Substitutions in a nanobody directed at PqqD

The target is coenzyme PQQ synthesis protein D (PqqD) from an unclassified Paenibacillus: MEKRYHRHADTEIWETEGDFLIVHTLHQSITKLNEVGGYIWSLLDAPKTLEELVMELTKEYEITMDQGLNDVNVFLHDLSQYGLITTCTESLEVANN

The starting nanobody, numbered sequentially rather than by an antibody scheme, is: QVQLQESGGGLVQAGGSLRLSCAASGRTSDIDSVGWFRQAPGKEREFVAAVKWNGEGSYNADSVKGRFTISRDNAKNTVSLQMNSLKPEDTAVYYCAARIVGEAFGMEVTYWGQGTQVTVSS

Backbone model:
Amino acid sequence: MEKRYHRHADTEIWETEGDFLIVHTLHQSITKLNEVGGYIWSLLDAPKTLEELVMELTKEYEITMDQGLNDVNVFLHDLSQYGLITTCTESLEVANN
Amino acid sequence: QVQLQESGGGLVQAGGSLRLSCAASGRTSDIDSVGWFRQAPGKEREFVAAVKWNGEGSYNADSVKGRFTISRDNAKNTVSLQMNSLKPEDTAVYYCAARIVGEAFGMEVTYWGQGTQVTVSS
Repeated sequence: MEKRYHRHADTEIWETEGDFLIVHTLHQSITKLNEVGGYIWSLLDAPKTLEELVMELTKEYEITMDQGLNDVNVFLHDLSQYGLITTCTESLEVANN
Repeated sequence: QVQLQESGGGLVQAGGSLRLSCAASGRTSDIDSVGWFRQAPGKEREFVAAVKWNGEGSYNADSVKGRFTISRDNAKNTVSLQMNSLKPEDTAVYYCAARIVGEAFGMEVTYWGQGTQVTVSS
């Protein structure tokens, strides 16, 4: 059983002068993220596991897998708590087509 | 999530007073600060005043210093903006906003109310 994370359908992202802003249209909230947070957010346009996100992060930034797992897990917890992402617990058995 | 409900807007004569209220509900324990912003027609939203949720400070924009007072009532989870000596240039939609600071990647979350109209006639 493995969690997958995906942007909530009612969110939109805006880039302004070095800031990344996520607008939640139903909750009337605006979330500011730094550059790294914005990059992770861009990956959540499709369902991703924590490990998949961290692997992509290590390709773009100088962090270890262990550092990334800790920081991204905290980040996803916050995003979920604030209604910015959805989670589902599904098999990783995706189609091999 | 945090929900915010403003009240207390209306029409008032220049030199008069109004008191705005903002009721917060939901996950209010995570709030760092609550404040007021305003937006006049054709202008950018501007900061008015904010208070720390723990009660340890308040901040006012220069344009309202000495005329507006922000306060929090912990028992009611409300924040109030007392607006005195109102001027026509204070006319705007006033929005309550709650700010939460996340733990990673520079995360800051702001929840907004729907706004309440304040109109100051000359």

All structures and binding effects here are model predictions, and experiments might show otherwise.

The first trial applies D30V/G106E to the starting design, the initial template. D30 in CDR1 grazes target Y82, and G106 in CDR3 grazes target K32, L33 and N34. Predicted binding is unchanged. E106 packs against target N34, but V30 finds no steady partner and binder F105 loses one of its hydrogen bonds to N34. The template stays.

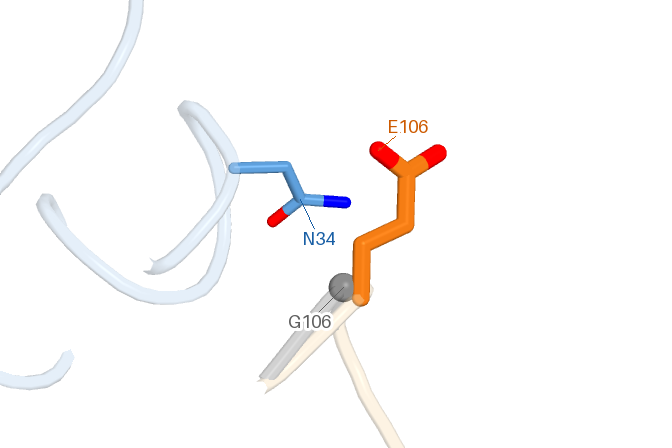
G106E beside target N34, with the old side chain gray, the new one orange and target residues blue. Only one of the repeated predictions is pictured each time, with dashes for its possible hydrogen bonds; the text follows the consensus of the predictions, so the two can differ.

The next trial is D30L/F105V/E108D. In CDR3, F105 lies against target V36, G37, I40, D71, V72 and F75, while E108 pairs its backbone with target K32. The variant is predicted to bind far worse, and no reliable complex emerges. Valine may be too small for this largely nonpolar helical pocket, though the other substitutions could contribute.

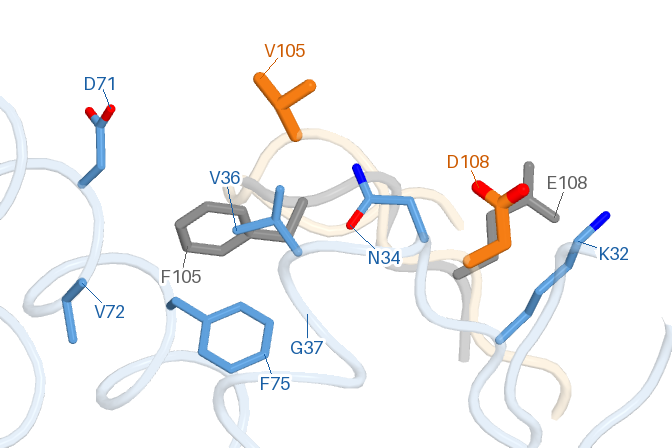
F105V/E108D with target K32, N34, V36 and F75.

I100F/G106M/M107W enlarges three CDR3 residues. I100 touches target Y82, and M107 rests among target T31, L33, F75, D78, L79 and Y82. Predicted binding is greatly reduced. The placement becomes uncertain, possibly because the added bulk crowds a space that flexible methionine already fills.

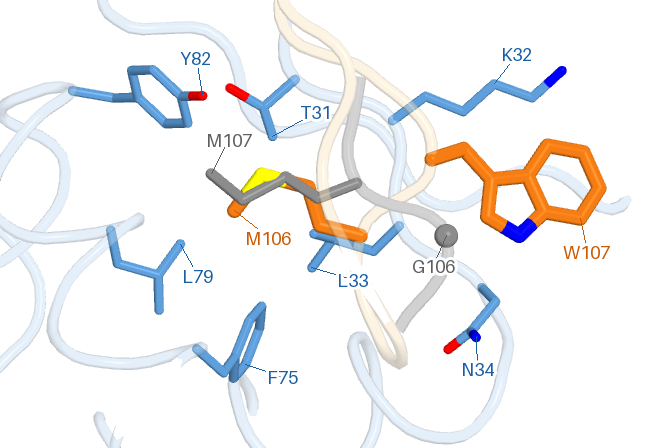
M107W/G106M with target L33, F75, L79 and Y82.

E103A/T110I alters a CDR3 glutamate that touches target V74 and makes a backbone hydrogen bond to target D78, and a threonine whose backbone pairs with target I30. Predicted binding is about the same. Both backbone bonds survive, though the V74 contact and a bond from binder Q1 to target H27 disappear. Neither original side chain seems essential.

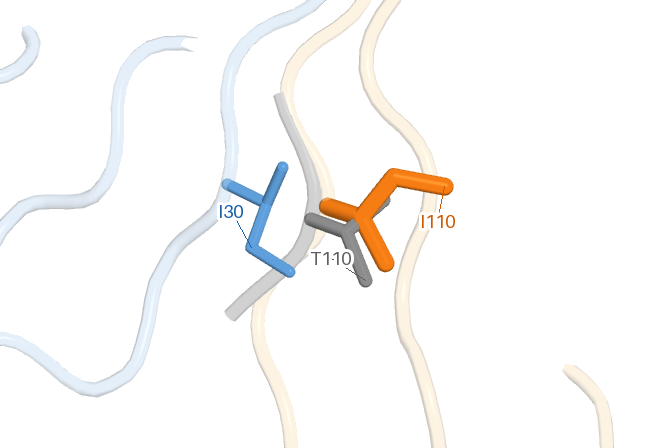
T110I beside target I30.

In D30F/G102W/Y111V, aromatic rings replace D30 and G102, which only brush target Y82 and D78 respectively, and valine replaces the tyrosine lying on target S29. This design is predicted to bind much worse. With no dependable structure, crowding by the rings cannot be told apart from loss of the tyrosine.

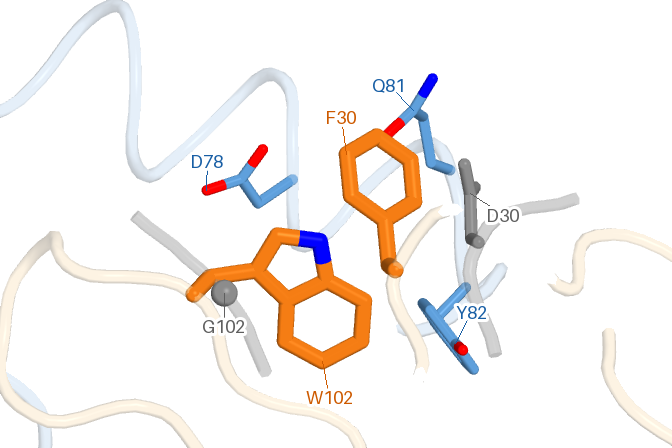
G102W/D30F with target D78, Q81 and Y82.

R27Y/D30S/E103N revisits positions 30 and 103 and replaces a CDR1 arginine that packs against and hydrogen-bonds to target Q81. Predicted binding holds level. Y27 scarcely reaches Q81, while N103 adds packing and a hydrogen bond to target D78, so gain and loss may cancel.

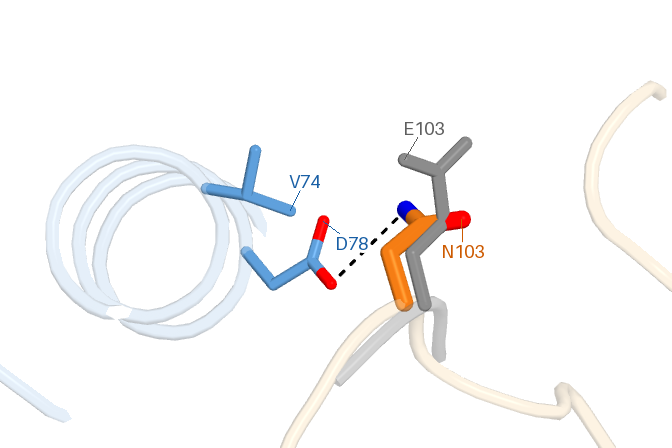
E103N with target V74 and D78.

F105L/E108A changes the pocket phenylalanine and the glutamate whose backbone meets target K32. Predicted binding falls sharply, and the model cannot place the nanobody reliably. As with valine, an aliphatic side chain may be a poor substitute for the ring, but both trials also alter E108.

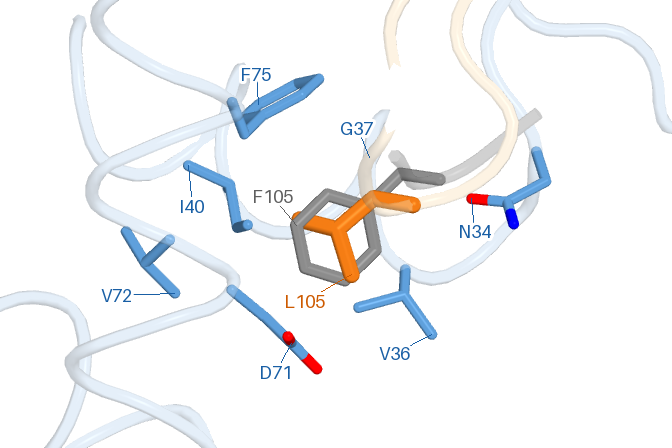
F105L with target V36, G37, I40, V72 and F75.

G106S/V109Y/T110L includes the CDR3 valine that sits against target T31 and Y82, along with the lightly engaged G106 and backbone-paired T110. The variant is predicted to bind far worse, with no trustworthy arrangement. Since glutamate at 106 and isoleucine at 110 are tolerated, an oversized Y109 is the likeliest cause. The template is still the starting design.

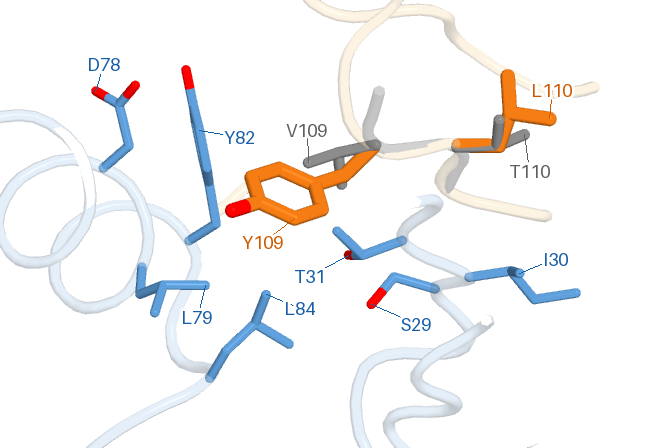
V109Y/T110L laid onto the template's pose, with target I30, T31 and Y82.

E103K/Y111R puts positive charges in place of the glutamate near target D78 and the tyrosine on target S29. There is no appreciable change in predicted binding. K103 forms a salt bridge with D78, but R111 only skims target H27, Q28 and S29, perhaps offsetting it. Neither substitution is kept.

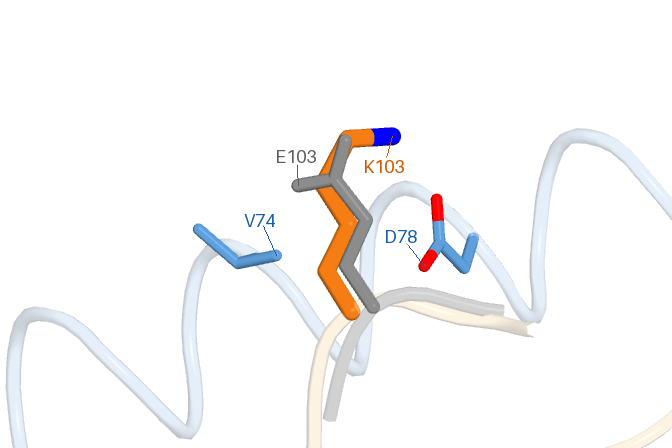
E103K with target V74 and D78.

E103R/F105Y replaces the same glutamate and adds a hydroxyl to the ring in the pocket. Predicted binding is improved, and this becomes the template. R103 forms a salt bridge with target D78, Y105 retains the pocket contacts and backbone pairing with target N34, and binder A104 now touches target F75. Exchanging like charges for opposite ones plausibly helps, but the bridge from lysine brought no net gain, and tyrosine may share the credit.

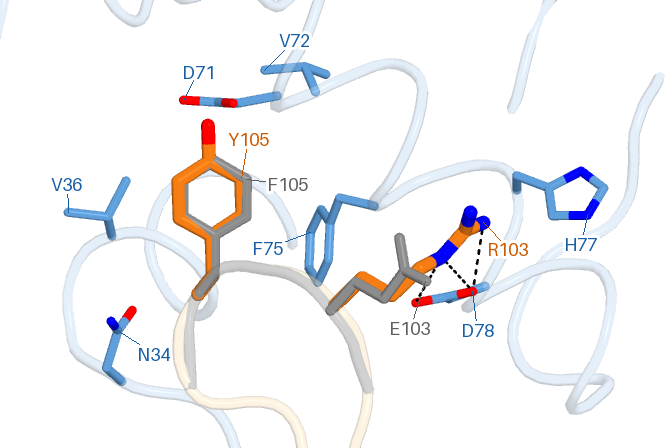
F105Y/E103R with target N34, V36, V72, F75 and D78.

G106V/M107E changes the glycine skirting target K32 to N34 and the methionine nestled against target L33, F75, L79 and Y82. The variant is predicted to bind better and becomes the template. V106 takes over packing on L33, F75 and Y82, while E107 lies along K32 to N34, making a backbone bond and a salt bridge with K32. Binder I100 leaves Y82, and R103 loses its backbone bond to D78. The loop appears to rearrange, with valine assuming the nonpolar role and freeing position 107 to carry a charge, so the substitutions probably work as a pair.

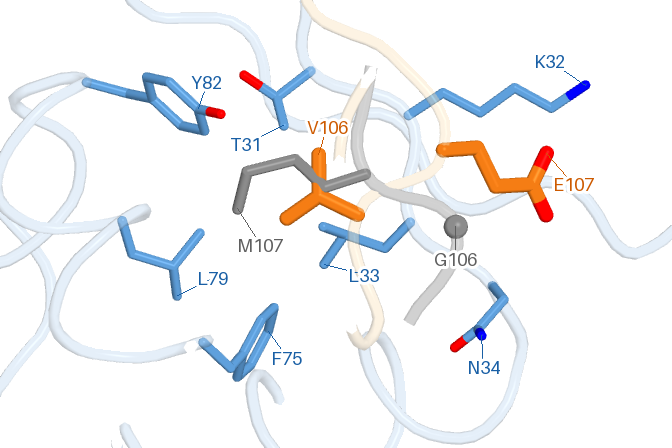
M107E/G106V with target K32, L33, N34, F75 and Y82.

Y105H/Y111G replaces the tyrosines in the pocket and on target S29. Predicted binding is heavily reduced, and no convincing complex forms. Histidine is smaller and more polar than the pocket seems to prefer, and glycine may loosen the end of the binder's paired strand.

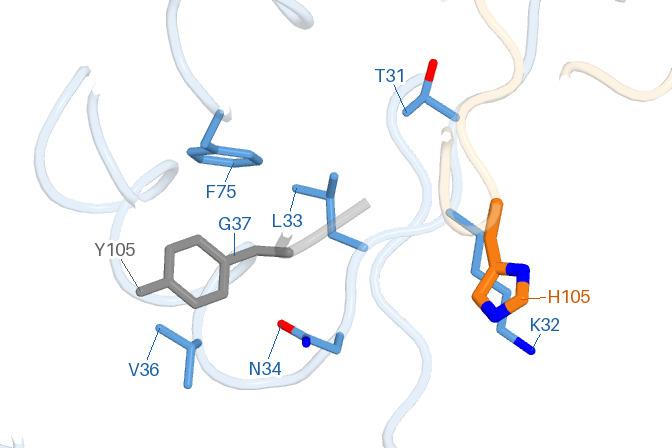
Y105H laid onto the template's pose, with target N34, V36, G37 and F75.

R103F/E107Y substitutes aromatic rings for the partners of target D78 and K32. It is predicted to bind worse. F103 touches target V74 and Y107 keeps the packing and backbone bond along K32 to N34, but both salt bridges vanish, as does binder A104's contact with target F75. The charges probably matter, though their shares are unresolved.

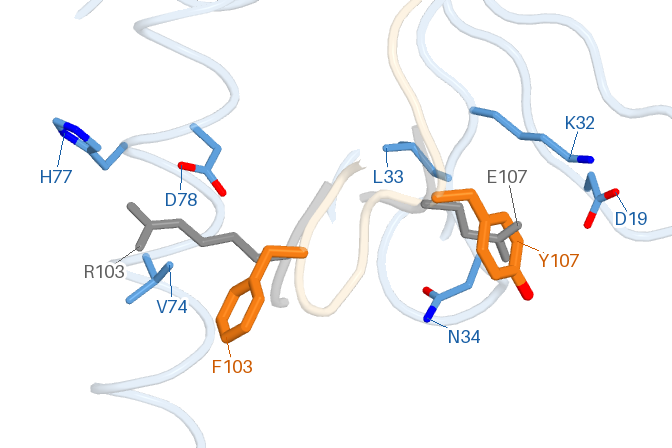
E107Y/R103F with target K32, N34, V74 and D78.

I31F/N54Y/A104V changes CDR1 and CDR2 residues that have no steady target contact, plus the alanine touching target F75. Predicted binding is improved, making this the template. V104 packs against target D71 and V74, while R103 gives up its packing but keeps its salt bridge. Valine's larger nonpolar surface may suit this helix. F31 and Y54 still make no steady contact, so any contribution from them is unexplained.

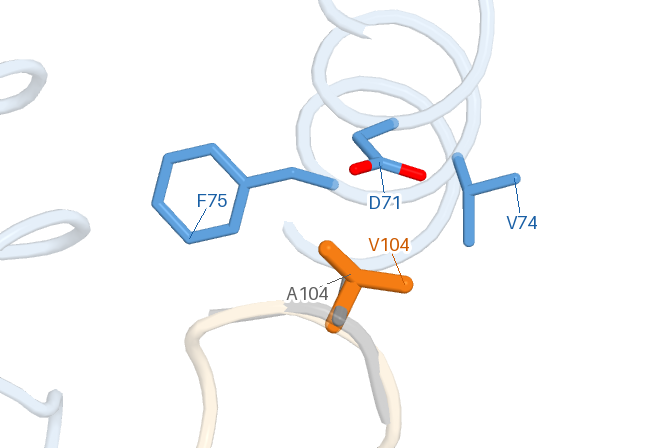
A104V with target D71, V74 and F75.

V106Y/V109G enlarges the valine against target L33, F75 and Y82 and removes the one against target T31 and Y82. The design is predicted to bind much worse, and its position is uncertain. Tyrosine may overfill one site while glycine leaves the other empty.

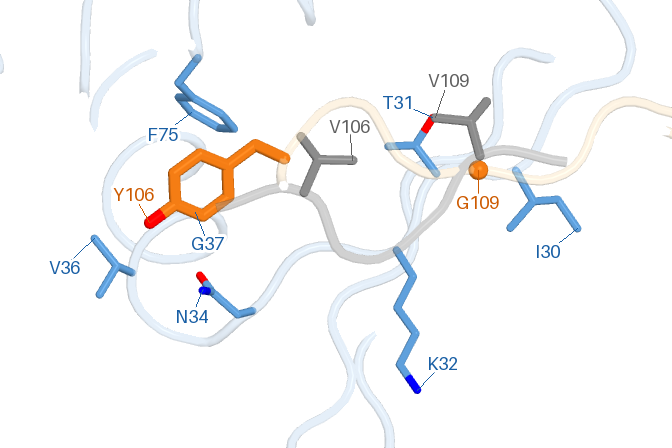
V106Y/V109G laid onto the template's pose, with target T31, K32, N34 and F75.

R103I/V104N/Y111A replaces the arginine bridging to target D78, the valine on target D71 and V74, and the tyrosine on target S29. Predicted binding is greatly reduced. I103 and A111 make only glancing contacts, and N104 trades its packing for a backbone hydrogen bond to target N34. That bond presumably cannot repay the lost salt bridge and packing.

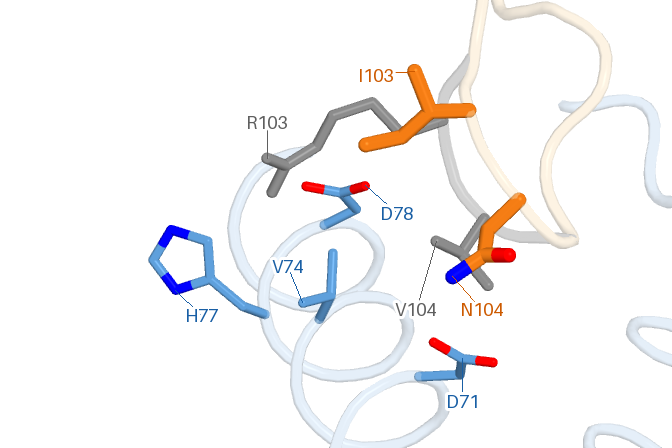
V104N/R103I with target D71, V74, H77 and D78.

The best design carries I31F/N54Y/E103R/A104V/F105Y/G106V/M107E. It has a confidently modelled interface and is predicted to bind far better than the start: QVQLQESGGGLVQAGGSLRLSCAASGRTSDFDSVGWFRQAPGKEREFVAAVKWYGEGSYNADSVKGRFTISRDNAKNTVSLQMNSLKPEDTAVYYCAARIVGRVYVEEVTYWGQGTQVTVSS

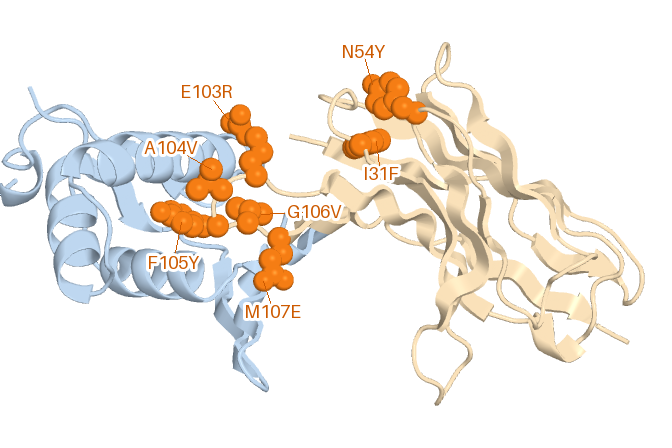
The final complex, with the target pale blue, the binder pale orange and side chains that differ from the start as orange spheres.

The predictions favor an interface carried by binder residues 103 to 112, nearly all in CDR3. They favor tyrosine or phenylalanine at 105, in the pocket around target V36, I40, V72 and F75, and compact nonpolar side chains nearby: V104 on target D71 and V74, V106 on target L33, F75 and Y82, and V109 on target T31 and Y82. Complementary charges flank the ring, with R103 facing target D78 and E107, accompanied by V106, facing target K32. Backbone bonds from binder 107, 108, 110 and 112 to target K32, I30 and Q28 secure the strand, and tyrosine at 111 covers target S29.

The predictions disfavor designs with a smaller residue at 105, a small one at 111, glycine or tyrosine at 109, bulky rings at 106 or 107, or loss of the established salt bridges. Each of these appears only alongside other substitutions, so the individual preferences remain inferences.